# Tuning a minibinder against a tail fiber assembly protein

The target is a tail fiber assembly protein from Enterobacterales, possibly just one domain of it.

Target sequence: MKIFYSAKNNGFFPEELQSIYMLSDSGWPADAIEITQSEYNKLMQGRDDGKVITADSNGSPVLSDPPAPNQEDLTANAEEQRNALMVIATEKIAPLQDAVDLDDATDAEKARLIAWKKYRVLLNRLDVTKAPDITWPDTPSL

Starting minibinder, 78 residues: MSALEEIKEILERLKGVSKEEKEELLKEIKKLKELGLEEAVEEFKRVAEAMEYAIYPPNGEILKAGIKLIVKKYKKQQ

A computed score of the interface stands behind every outcome here, and the structures are likewise predicted rather than measured.

The binder meets the target with its third and fourth helices and the loop between them. On helix 3, Val47, Ala50 and Met51 gather around target Leu17, while Tyr53 lies against target Tyr40. In the loop, Ile55 forms a backbone-to-backbone hydrogen bond with target Phe12. On helix 4, Ile62 and Leu69 together cover target Ile20, Tyr21 and Leu23. This is the first working design, and a mutant replaces it only by outscoring it.

## 1. L63F

Binder Leu63, on helix 4, has no stable contact with the target. With phenylalanine here, the mutant is inferior by the score. Its placement on the target is uncertain, and the contacts offer no explanation.

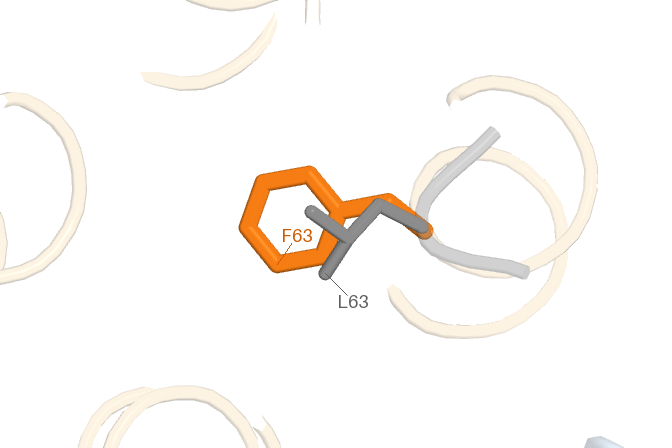
L63F, with no target residue near enough to draw; close-ups show the old side chain in gray, the new in orange and target residues in blue. The close-ups each come from a single predicted structure, whose polar contacts are dashed; the description keeps to bonds found in a majority of the models.

## 2. A54L

Leucine replaces Ala54, a loop residue that rests on target Pro14. The result is far inferior by the score and has no reliable bound arrangement. The alanine methyl probably occupies a space too tight for leucine.

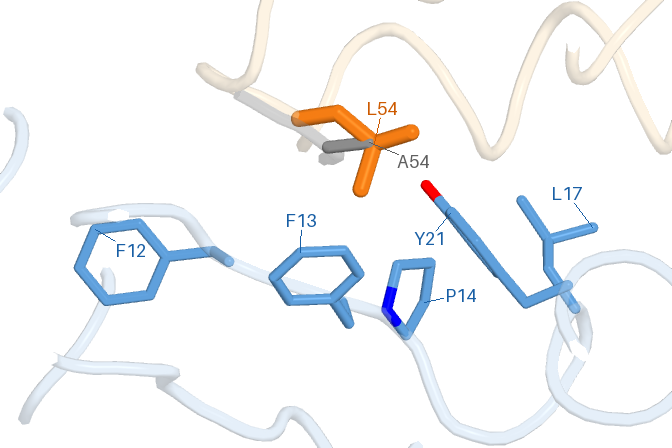
A54L among target Phe12, Phe13, Pro14, Leu17 and Tyr21.

## 3. G66I

Gly66 of helix 4, which only grazes target Ile20, becomes isoleucine. By the score, this mutant is far inferior. The complex cannot be modelled with confidence, perhaps because a branched side chain keeps the helix from approaching the target.

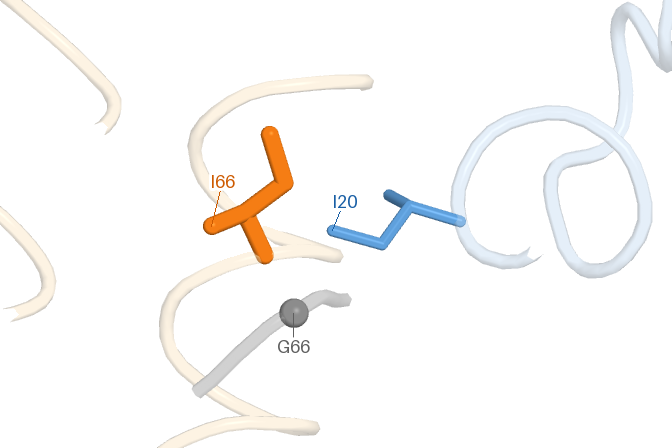
G66I beside target Ile20.

## 4. A50T

Ala50 on helix 3 touches target Glu16 and Leu17. Changing it to threonine proves superior by the score, and A50T enters the working design.

Thr50 keeps those neighbors and also reaches target Met1 and Pro14, suggesting that it fills room alanine leaves empty. Elsewhere, binder Glu61 gains contact with target Ser24, while binder Tyr53 loses target Pro14.

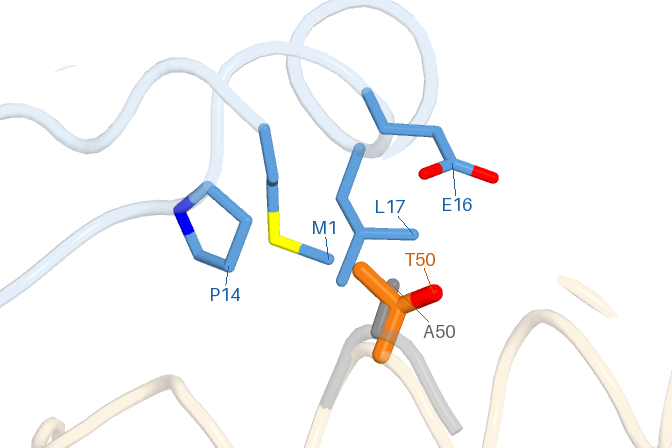
A50T with target Met1, Pro14, Glu16 and Leu17.

## 5. Y53E

Binder Tyr53 lies against target Met1, Ile3 and Tyr40, and its backbone hydrogen-bonds to Tyr40. The glutamate mutant is far inferior by the score, with no dependable placement. This largely nonpolar patch probably suits a broad ring, whereas a carboxylate covers less of it and is costly to take out of water.

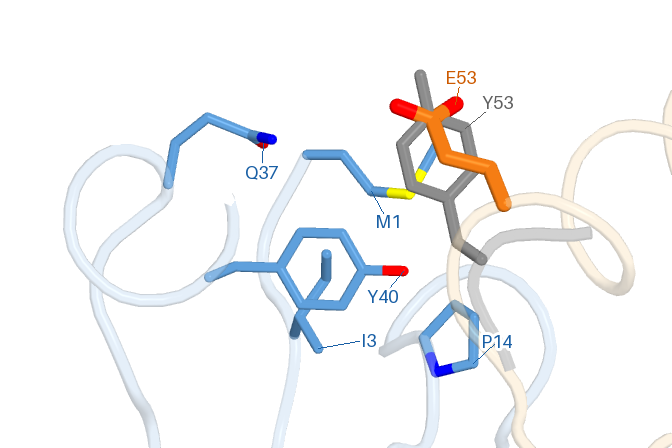
Y53E overlaid on the working design's pose, with target Met1, Ile3, Pro14, Gln37 and Tyr40.

## 6. P57F

Loop residue Pro57 touches target Phe13 and Tyr21 in the starting design, but has no consistent partner in the working design. Phenylalanine in its place is inferior by the score. The new ring finds no lasting contact either, so the loop may lose proline's rigidity for nothing in return.

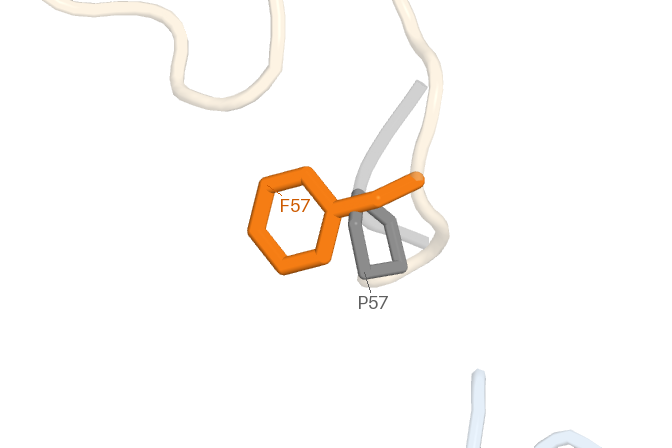
P57F, with no target residue close enough to show.

## 7. G66A

Alanine adds just a methyl group to binder Gly66, which brushes target Ile20. The mutant comes out inferior by the score, although Ala66 now packs against Ile20. Since isoleucine costs still more, the position seems to have little spare room. An added contact need not be a favorable one.

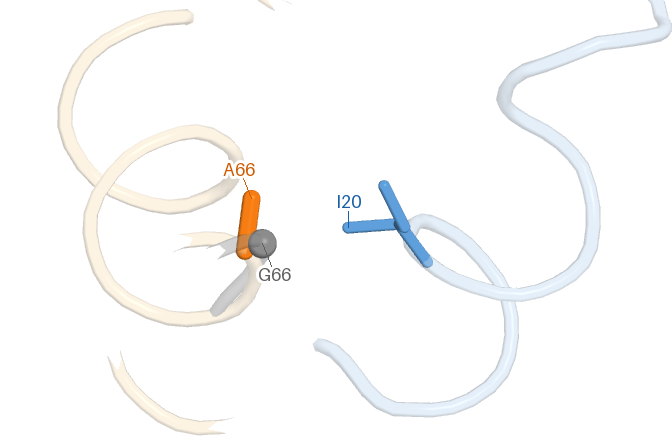
G66A next to target Ile20.

## 8. I62A

Ile62 on helix 4, which leans on target Tyr21, is trimmed to alanine. This is far inferior by the score.

Ala62 still touches Tyr21, but the interface shifts. Binder Asn59 gains a hydrogen bond to that tyrosine, and binder Ala65 meets target Leu23. Meanwhile, binder Val47, Thr50 and Glu61 lose target Leu17, Met1 and Ser24, respectively. Isoleucine's nonpolar bulk likely helps seat the whole binder.

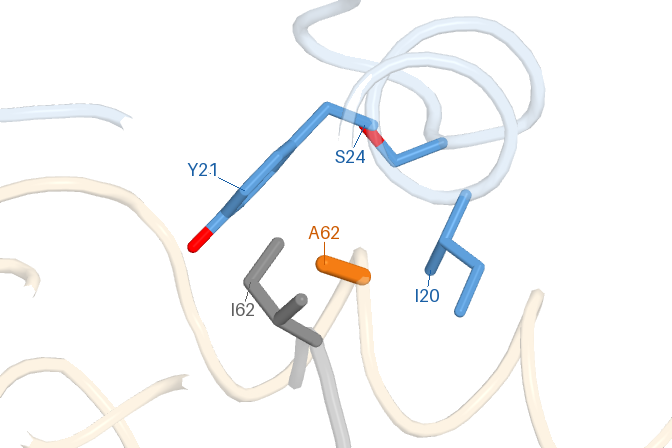
I62A facing target Ile20, Tyr21 and Ser24.

## 9. A54Y

Binder Ala54, still resting on target Pro14, now becomes tyrosine. The score rates the mutant far inferior, and no trustworthy bound structure emerges. With both an aliphatic and an aromatic replacement faring badly, size is the likely obstacle.

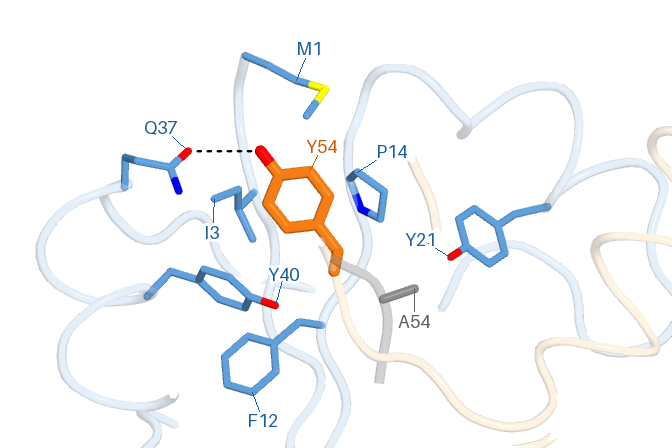
A54Y with target residues including Phe12, Pro14, Tyr21 and Tyr40.

## 10. T50L

Leucine takes the place of binder Thr50, which contacts target Met1, Pro14, Glu16 and Leu17. It is inferior by the score. Leu50 retains only Glu16 and Leu17, and a new salt bridge from binder Arg46 to target Glu16 does not make up the difference. The longer side chain apparently fits less well near Met1 and Pro14.

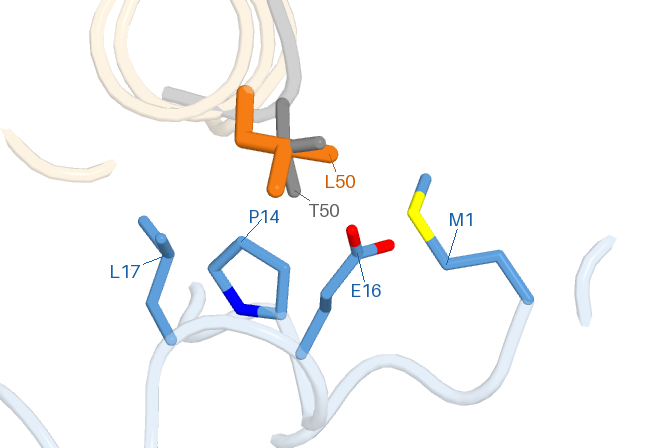
T50L alongside target Met1, Pro14, Glu16 and Leu17.

## 11. V47W

Val47 on helix 3 nestles against target Leu17 and Ile20. Tryptophan here is far inferior by the score and leaves the binding geometry uncertain. Although these neighbors are hydrophobic, the large indole ring probably cannot fit where valine does.

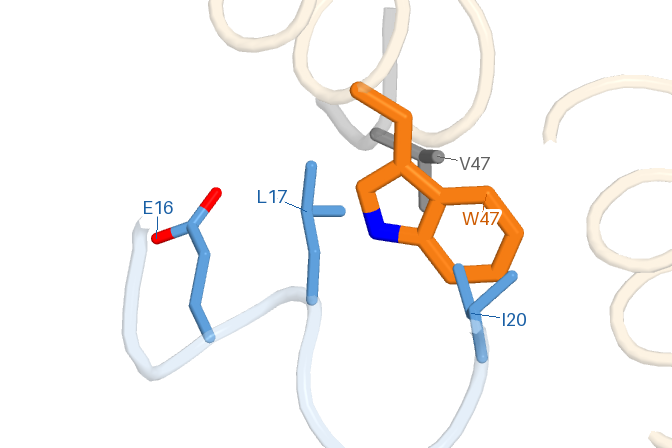
V47W near target Glu16, Leu17 and Ile20.

## 12. I62R

Binder Ile62, the partner of target Tyr21, is exchanged for arginine. By the score, the result is far inferior, and it cannot be placed with confidence. Taken with I62A, this suggests a need for a nonpolar side chain of moderate size, with alanine too small and arginine too long or too polar.

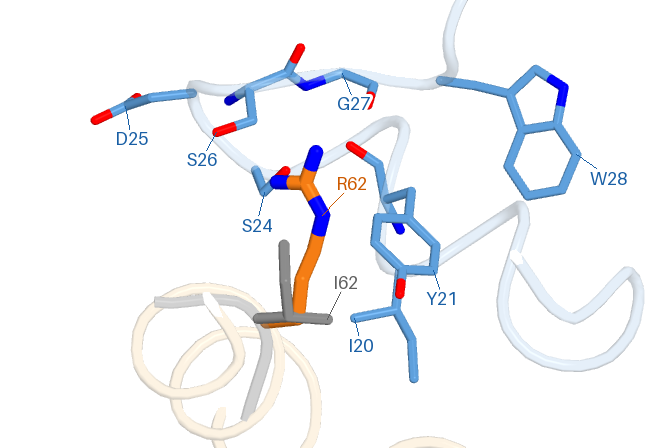
I62R overlaid on the working design's pose, with target residues including Ile20, Tyr21, Ser24 and Asp25.

## 13. T50G

Glycine removes the side chain of binder Thr50 from among target Met1, Pro14, Glu16 and Leu17. The mutant is far inferior by the score and lacks a reliable pose. Lost packing and a more flexible helix may both contribute. Threonine appears to fit better than either the smaller or the larger residues tried.

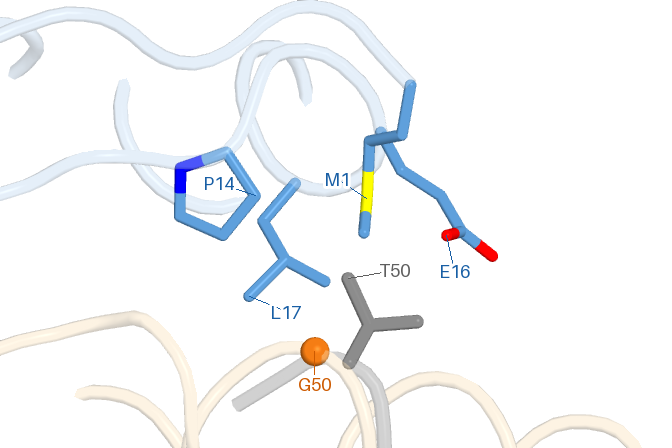
T50G amid target Met1, Pro14, Glu16 and Leu17.

## 14. Y56Q

In the binder's loop, Tyr56 contacts target Asn9 and Phe13. A change to glutamine is inferior by the score. Gln56 keeps Phe13 but not Asn9, and binder Thr50 loses target Met1. The flat ring plausibly spans this surface better than a flexible amide side chain.

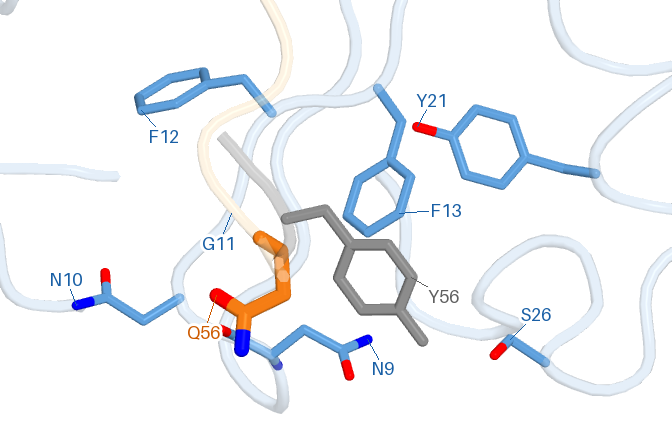
Y56Q with target residues including Asn9, Phe12 and Phe13.

## 15. N59P

Asn59, near the beginning of helix 4, makes no persistent target contact. The proline mutant is far superior by the score, so N59P joins A50T in the working design.

Pro59 has no regular target partner either, though binder Pro57 now touches target Ser26. Direct contacts at position 59 do not explain the gain. Proline restricts the backbone and is often well suited to a helix's first turn, so it may steady the neighboring loop in its bound shape.

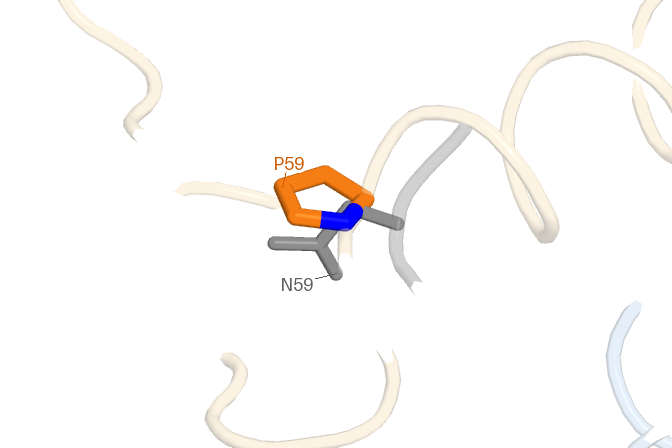
N59P, with no target residue within drawing range.

## 16. K76A

Lys76, at the far end of helix 4 and without a stable target contact, becomes alanine. The two designs are about level by the score, so lysine stays. Ala76 does not engage the target either, which probably accounts for the indifference.

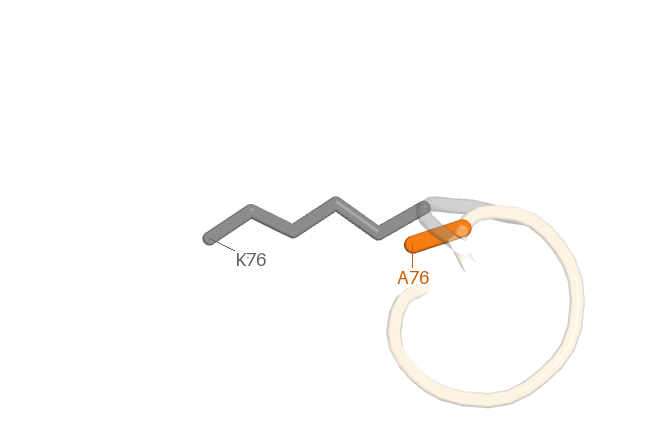
K76A, with no target residue near enough to appear.

## 17. E61H

Binder Glu61 now rests on target Ser24 and hydrogen-bonds to the backbone of Asp25 and Ser26, as well as to the Ser26 side chain. It also sits near the like charge of Asp25.

Replacing it with histidine is inferior by the score. His61 only skims these residues, and binder Pro57 trades target Ser26 for Phe13. The carboxylate's hydrogen bonds seem to outweigh any repulsion.

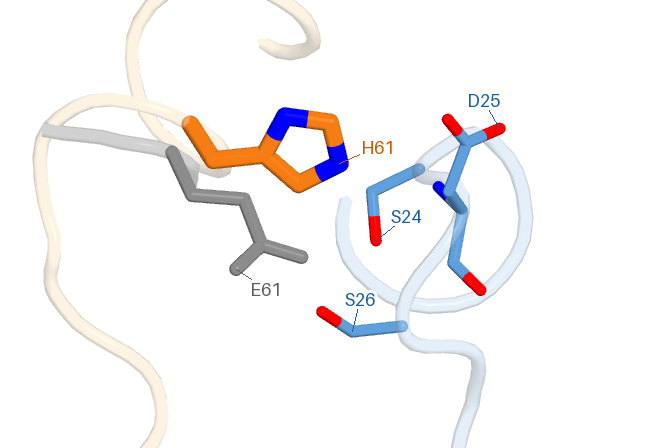
E61H beside target Ser24, Asp25 and Ser26.

## 18. E61L

Leucine replaces the same Glu61, with its packing and hydrogen bonds along target Ser24 to Ser26. The score finds this mutant inferior. Leu61 makes only glancing contact with Ser26, and binder Thr50 loses target Met1. As with histidine, the missing hydrogen bonds are the likely cost.

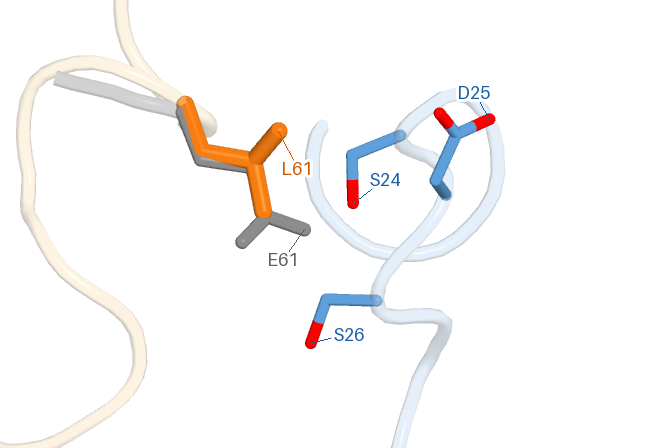
E61L facing target Ser24, Asp25 and Ser26.

## The resulting design and what the target wants

The best design carries A50T+N59P. It is far superior to the start by the score, and its interface is predicted with confidence.

Final sequence: MSALEEIKEILERLKGVSKEEKEELLKEIKKLKELGLEEAVEEFKRVAETMEYAIYPPPGEILKAGIKLIVKKYKKQQ

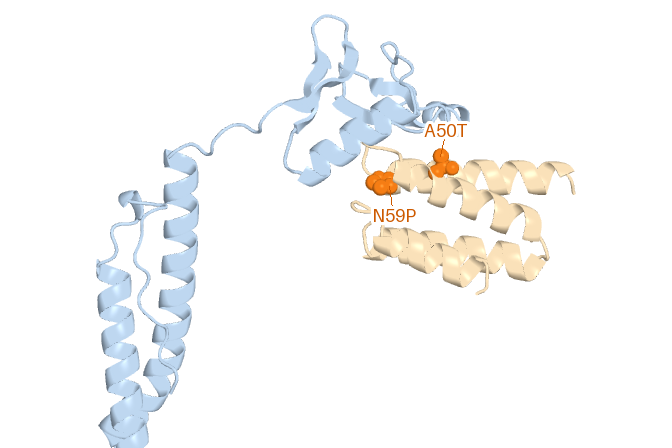
The final complex, with the target in pale blue, the binder in pale orange and the A50T+N59P side chains as orange spheres.

The predictions favor closely fitted, mostly nonpolar packing. On the binder, that means compact Val47 against target Leu17 and Ile20, aromatic Tyr53 over target Met1, Ile3 and Tyr40, and medium-sized Ile62 on target Tyr21. Threonine is the best fit tried at position 50, and tyrosine is preferred to glutamine at 56. Binder Ile55 retains its backbone hydrogen bond to target Phe12, though no mutant tests it.

Around that core, they favor Glu61 as a hydrogen-bond acceptor for target Asp25 and Ser26, and prolines at binder positions 57 and 59, probably for backbone shape. For predicted binding, avoid enlarging Ala54 or Gly66, putting bulkier residues at 47, 50 or 63, stripping down 50 or 62, and introducing charge at 53 or 62.